Mutating a minibinder against bacterial ribonuclease P protein

The target is the protein component of bacterial ribonuclease P.

Target sequence: MAEQEHRLVTGIFLLSDNAYTKADRLRKRSEFVQVSQQGRKVQNRYFIACYCPGQNSASRIGITVTKRVGKAVTRNRIKRIVREHFRLNRKCTQPYLDINVIAKKEAVDLTSEEMFHSLNGLFEKIKRACCH

Starting binder: QEEYSERELREIGRDVFPFLRFIGVADSEDYRDIAYAIMEQMGVPEKQRKRTMKYVEKFVEEAKNQ

Co-folded model of the target and the binder:
Amino acid sequence: MAEQEHRLVTGIFLLSDNAYTKADRLRKRSEFVQVSQQGRKVQNRYFIACYCPGQNSASRIGITVTKRVGKAVTRNRIKRIVREHFRLNRKCTQPYLDINVIAKKEAVDLTSEEMFHSLNGLFEKIKRACCH
Amino acid sequence: QEEYSERELREIGRDVFPFLRFIGVADSEDYRDIAYAIMEQMGVPEKQRKRTMKYVEKFVEEAKNQ
Repeated sequence: MAEQEHRLVTGIFLLSDNAYTKADRLRKRSEFVQVSQQGRKVQNRYFIACYCPGQNSASRIGITVTKRVGKAVTRNRIKRIVREHFRLNRKCTQPYLDINVIAKKEAVDLTSEEMFHSLNGLFEKIKRACCH
Repeated sequence: QEEYSERELREIGRDVFPFLRFIGVADSEDYRDIAYAIMEQMGVPEKQRKRTMKYVEKFVEEAKNQ
């Protein structure tokens, strides 16, 4: 399914990651700086999620999977599952968030079902912290 | 294509380090793996990532000394 499909803004959904221009690189740097200064984090055994209020009309997700987690095929599988989970669970309303999900090495052996379950728990922690 | 200057690499390292501290890995041996992954997301050219890491390491070491 193409990630470029646009959807009504009613919570978390994935914005497309295009090829990096110079402006994109500067914006990404500022997003990491902003979350480190003003953001919050939640985590479980398998993932860390960092988030802060976004400046857009939609939530966005970035996914960090280190080489220590596994080979490229494994890392791309994890990224795909996280993006799919995010796309399917975009019903959370305000506030719109910029989110970076970081996979821990323990996530490498999870099945897709186990990974969805872990991500559900992670995003429920975010929802409780933000949606009050 | 567009390579960063040495000054810009230092600035990138200065931006990466606070994030590592924020997520709680700056004190662990795992921080380098995460720092490389963050550099990739920031669009740092692959051939400049080791040099950028030297700046990140410098900030990590400075933080250990207070």

All structures and binding effects described here are computed rather than measured, and may be mistaken.

1. The first variant combines E11S, E29D and D30E. Binder E11 grazes target R29, E29 has no stable partner, and D30 forms a salt bridge with target R68. Predicted affinity rises, and the variant becomes the incumbent. S11 hydrogen-bonds to R29, D29 remains unengaged, and E30 only brushes R68. The short serine may place its hydroxyl well for the arginine, but no mutation can be credited individually.

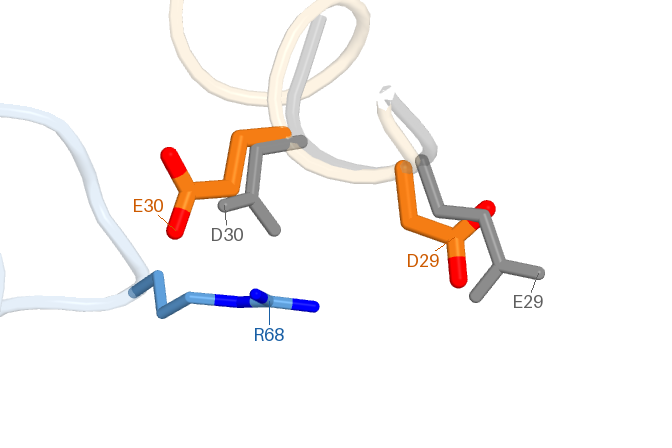
Binder D30E and E29D near target R68, with old side chains gray, new ones orange and target residues blue. Throughout, dashed lines are the polar contacts of just the one model drawn; the text counts only contacts that most of the models share.

2. P18I replaces a proline in the binder's first helix that lightly contacts target S36. This variant is predicted to bind more tightly and is carried forward as the incumbent. I18 is just as peripheral, but binder I23 now meets target C50, E30 reaches K105, and the G43 backbone hydrogen-bonds to R25, while some other contacts lapse. Proline cannot donate a backbone hydrogen bond, so replacing it may let the helix settle better.

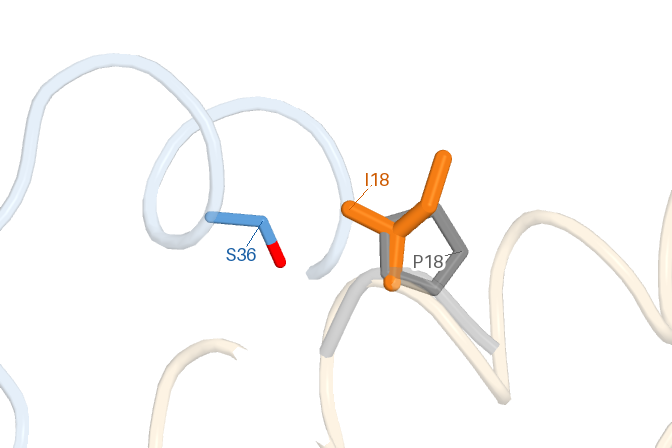
Binder P18I beside target S36.

3. Next come F19Y, V25A and E30D. Binder F19 nestles among target F32, V35, C50 and I102, V25 skims I48, and E30 lies against R68 and K105. Predicted binding is reduced. Y19 gains S36 and a hydrogen bond to N100 but leaves C50 and I102; A25 loses I48, and D30 loses K105. A hydroxyl may suit this nonpolar patch poorly, though either shortened side chain could also be responsible.

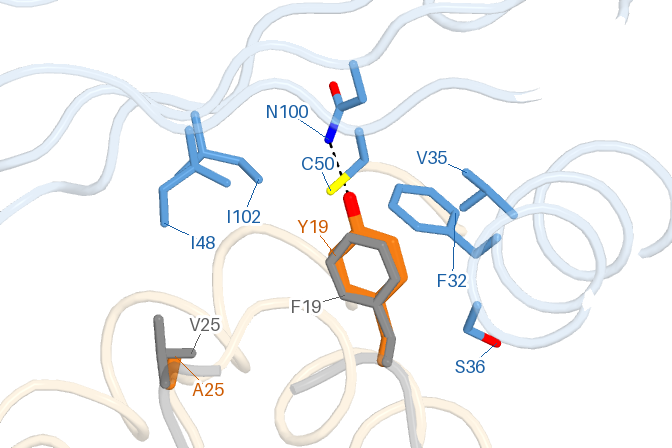
Binder F19Y and V25A with target F32, V35, I48, C50, N100 and I102.

4. G43D adds a side chain to a binder loop residue whose backbone hydrogen-bonds to target R25. The variant ranks worse. D43 keeps that bond and also leans on R25, so the contacts do not explain the decline. The loop may favor a backbone shape that glycine adopts more easily than aspartate.

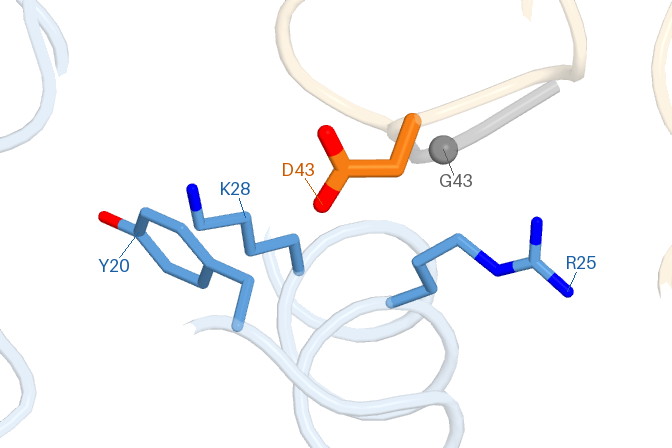
Binder G43D near target Y20, R25 and K28.

5. D33Q, E40V and Q41F alter the second helix. Binder D33 touches target T66 and forms a salt bridge with R68, while E40 grazes Y20. Binder Q41 rests on target F32 and hydrogen-bonds with Y20, T64 and the I63 backbone. Predicted affinity falls sharply. Q33 stays in place without the salt bridge, V40 meets target L15 and S16, and F41 contacts target I12, K28 and F32 without any hydrogen bonds. The new nonpolar contacts probably fail to repay the lost polar ones.

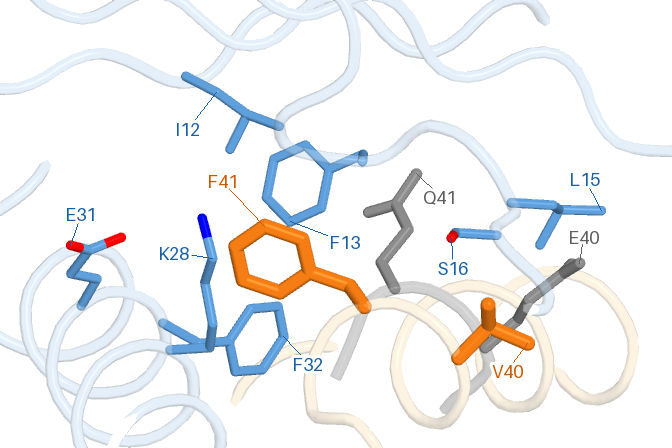
Binder Q41F and E40V with target I12, L15, S16, K28 and F32.

6. This variant carries I12L, F22L and D33S. Binder I12 lies along target R29, and D33 pairs with R68. Binder F22 spreads over target V35, S36, G39, R40 and C50, with a backbone hydrogen bond to K41. The design is predicted to bind much more weakly. L12 retains R29, but S33 lacks the salt bridge and L22 keeps only S36 and R40. Leucine seems too small to cover the ring's footprint, although its effect is not isolated.

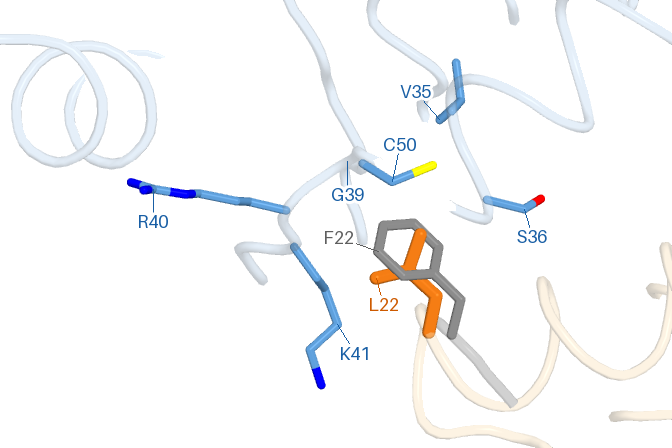
Binder F22L with target V35, S36, G39, R40, K41 and C50.

7. I12Y puts an aromatic ring where the binder's isoleucine meets target R29. Predicted binding is essentially unchanged, so the incumbent stays. Y12 lies against the same arginine, and binder D29 gains a salt bridge with target K105. Arginine has both a hydrocarbon stem and a flat charged end, which may let it accommodate either side chain.

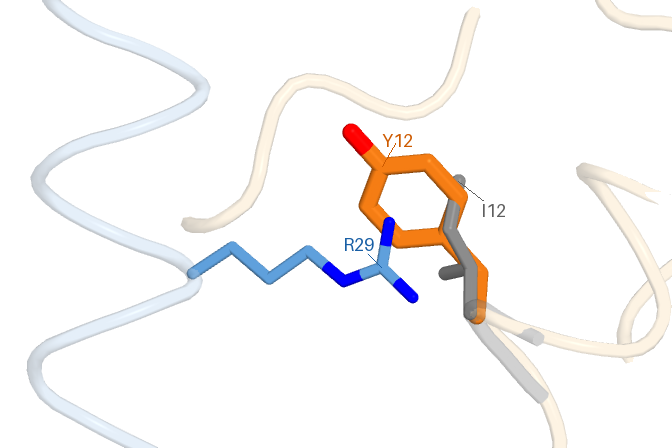
Binder I12Y beside target R29.

8. S5A removes a hydroxyl from a binder loop residue with no lasting target contact. The variant ranks level with the incumbent and is not kept. A5 is equally detached, which likely explains the indifference.

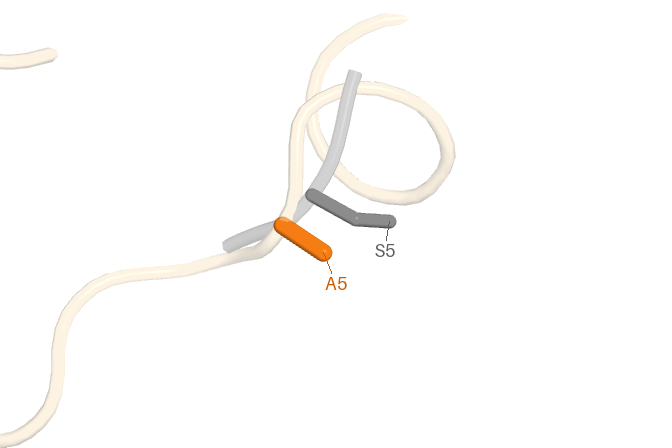
Binder S5A, with no target residue close enough to draw.

9. S11N, D15S and D33N arrive together. Binder S11 hydrogen-bonds to target R29, D15 forms a salt bridge with R29 and touches V33, and D33 pairs with R68. A large drop in predicted affinity follows. N11 and S15 make only glancing contact, and N33 stays against T66 and R68 without its charge. Binder E30 picks up a salt bridge to R68, so the loosened hold on R29 is a plausible main cause, though the mutations cannot be separated.

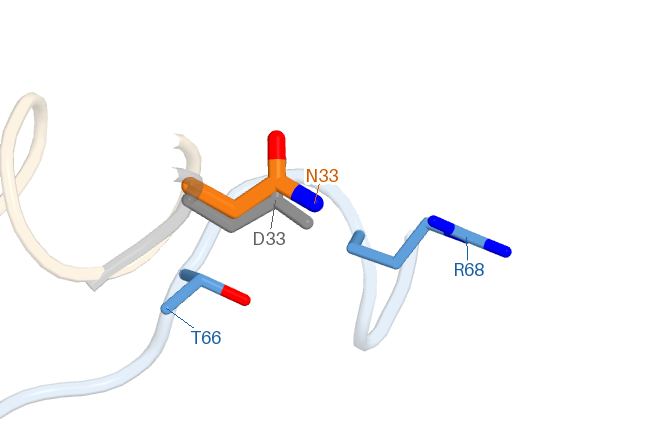
Binder D33N with target T66 and R68.

10. Q41D shortens and charges the binder glutamine that contacts target Y20, F32, I63 and T64. Predicted affinity holds roughly steady, and the incumbent remains. D41 preserves the hydrogen bonds to Y20 and T64 and the F32 contact, giving up the bond to the I63 backbone. That bond appears dispensable.

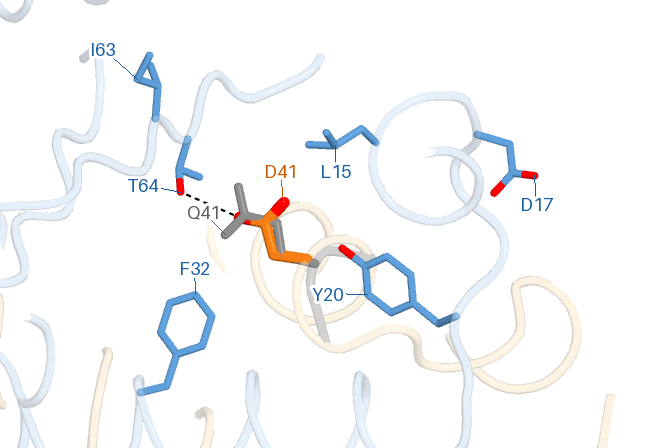
Binder Q41D with target Y20, F32, I63 and T64.

11. Q41D is now tried with I12V and I38V. In the incumbent, Q41 bonds with target Y20, I63 and T64, while binder I12 and I38 rest on target R29 and F32, respectively. The ranking hardly moves, and none is adopted. Both valines keep their partners and D41 behaves as before, suggesting that slightly smaller branched side chains suffice at 12 and 38.

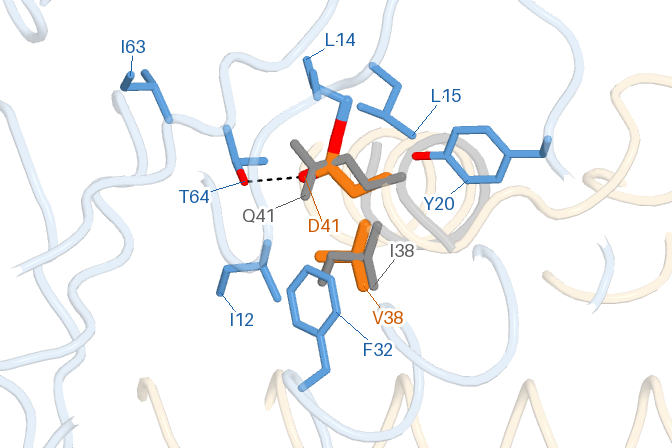
Binder Q41D and I38V with target Y20, F32, I63 and T64.

12. R21K exchanges positive residues at a first-helix position with no persistent target partner. Predicted binding stays about the same, leaving the incumbent in place. K21 also makes no stable contact. Elsewhere, binder Y4 replaces G43 in bonding to target R25, and D29 pairs with K105, apparently to little net effect.

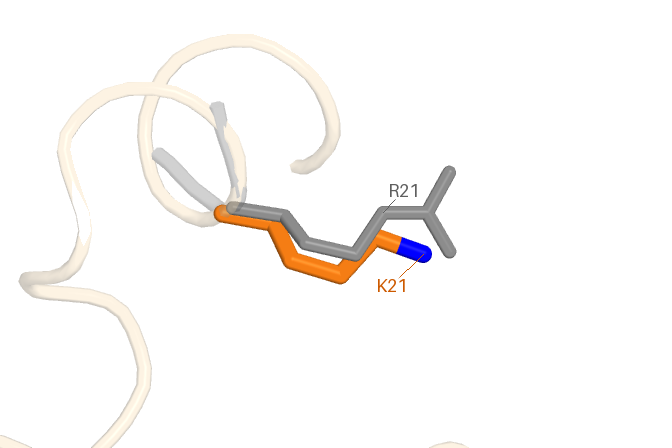
Binder R21K, with no target residue near enough to show.

13. I12W brings the largest aromatic side chain to the binder position lying along target R29. The variant is predicted to bind more weakly. W12 still contacts R29, so no lost interaction accounts for this. Since tyrosine is tolerated, the double ring may simply be too bulky.

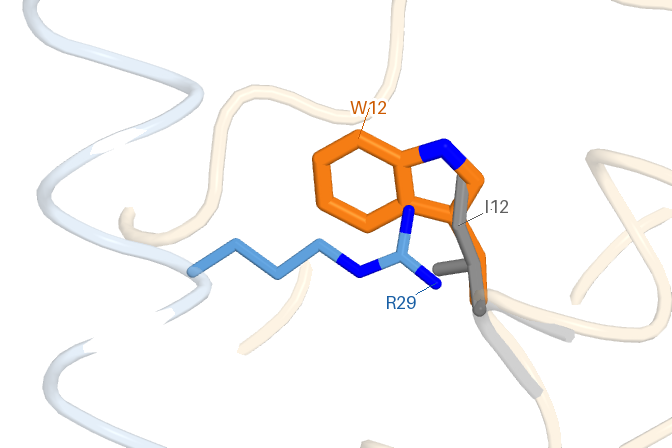
Binder I12W beside target R29.

14. I12Q, I23L and A37M span both helices. Binder I12 touches target R29, I23 sits against C50 and I102, and A37 faces T66. The variant ranks far worse. Q12 and L23 keep their partners, and L23 adds a backbone hydrogen bond to target K41, but M37 moves to target F13 and T64. Meanwhile, binder F19 loses C50 and I102, and F22 loses its K41 bond. Reshaping 23 or enlarging 37 may unseat the aromatic pair.

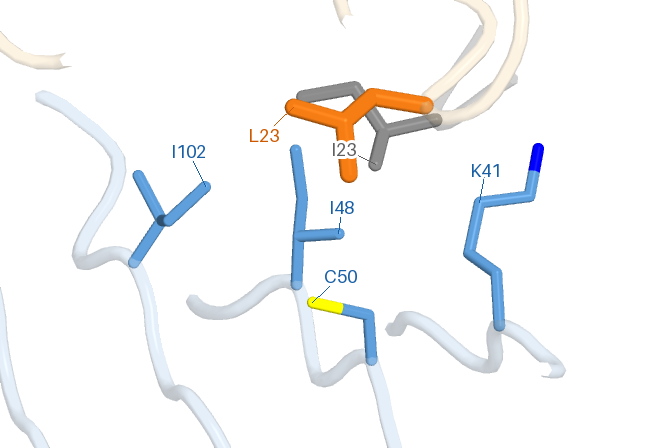
Binder I23L with target K41, I48, C50 and I102.

15. D33W, Q41H and G43I introduce bulkier residues. Binder D33 pairs with target R68, Q41 bonds with Y20, I63 and T64, and the G43 backbone bonds to R25. Predicted binding is comparable, and the incumbent is retained. W33 covers target T66, K67 and R68; H41 keeps F32 and the T64 bond; I43 keeps the R25 bond and lies against Y20 and R25. Added surface contact may offset the lost polar interactions, so neither the salt bridge at 33 nor glycine at 43 looks indispensable.

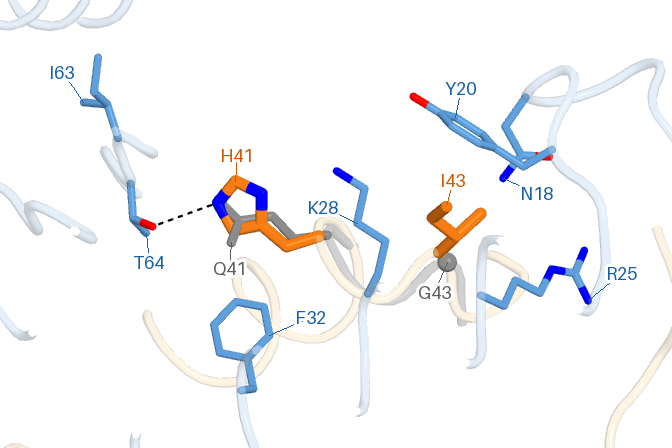
Binder Q41H and G43I with target Y20, R25, F32 and T64.

16. A37L enlarges the binder alanine facing target T66. Predicted affinity falls. L37 still touches T66, but binder Q41 trades its T64 hydrogen bond for one to the target F13 backbone, and G43 releases R25. The extra bulk probably displaces the second helix, which also fits the result with methionine here.

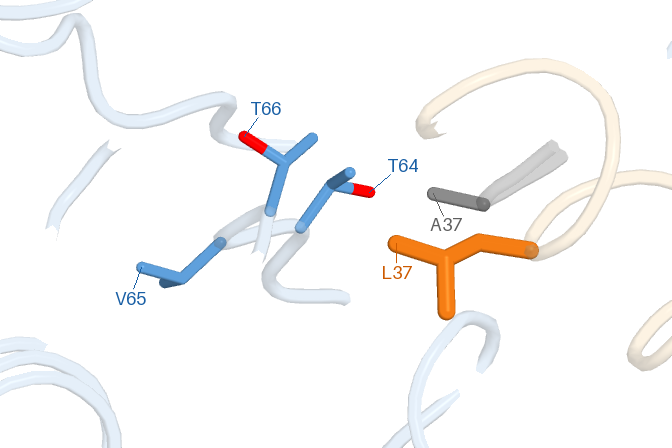
Binder A37L with target T64, V65 and T66.

The best design is variant 2, which carries E11S, P18I, E29D and D30E and ranks better than the start. Its interface is confidently predicted, and in the final model binder D29 also engages target R68 through a salt bridge and a backbone hydrogen bond.

Final binder: QEEYSERELRSIGRDVFIFLRFIGVADSDEYRDIAYAIMEQMGVPEKQRKRTMKYVEKFVEEAKNQ

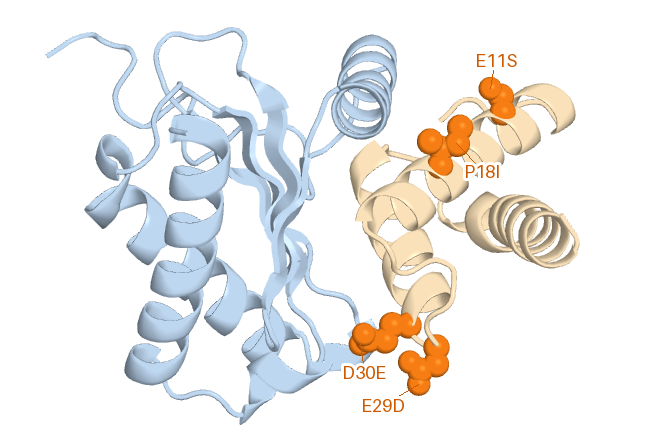
The final complex, with the target pale blue, the binder pale orange and side chains that differ from the start as orange spheres.

The predictions favor a nonpolar center: binder F19, F22 and I23 over the target surface around V35, C50 and I102, with I38 and M42 against F32. Around it, they favor partners for the target's arginines: S11 and D15 for R29, and acidic residues at 29, 30 and 33 near R68. Binder position 41 does best with a polar side chain that bonds to target T64, position 37 with a small one, and position 18 with isoleucine over proline. Position 12 accepts isoleucine, valine or tyrosine.

The single mutations to avoid are I12W, A37L and G43D. Changing the aromatic pair, putting phenylalanine at 41, or replacing D15 or D33 with neutral polar residues also looks unfavorable for predicted binding, although that evidence comes only from combined mutations.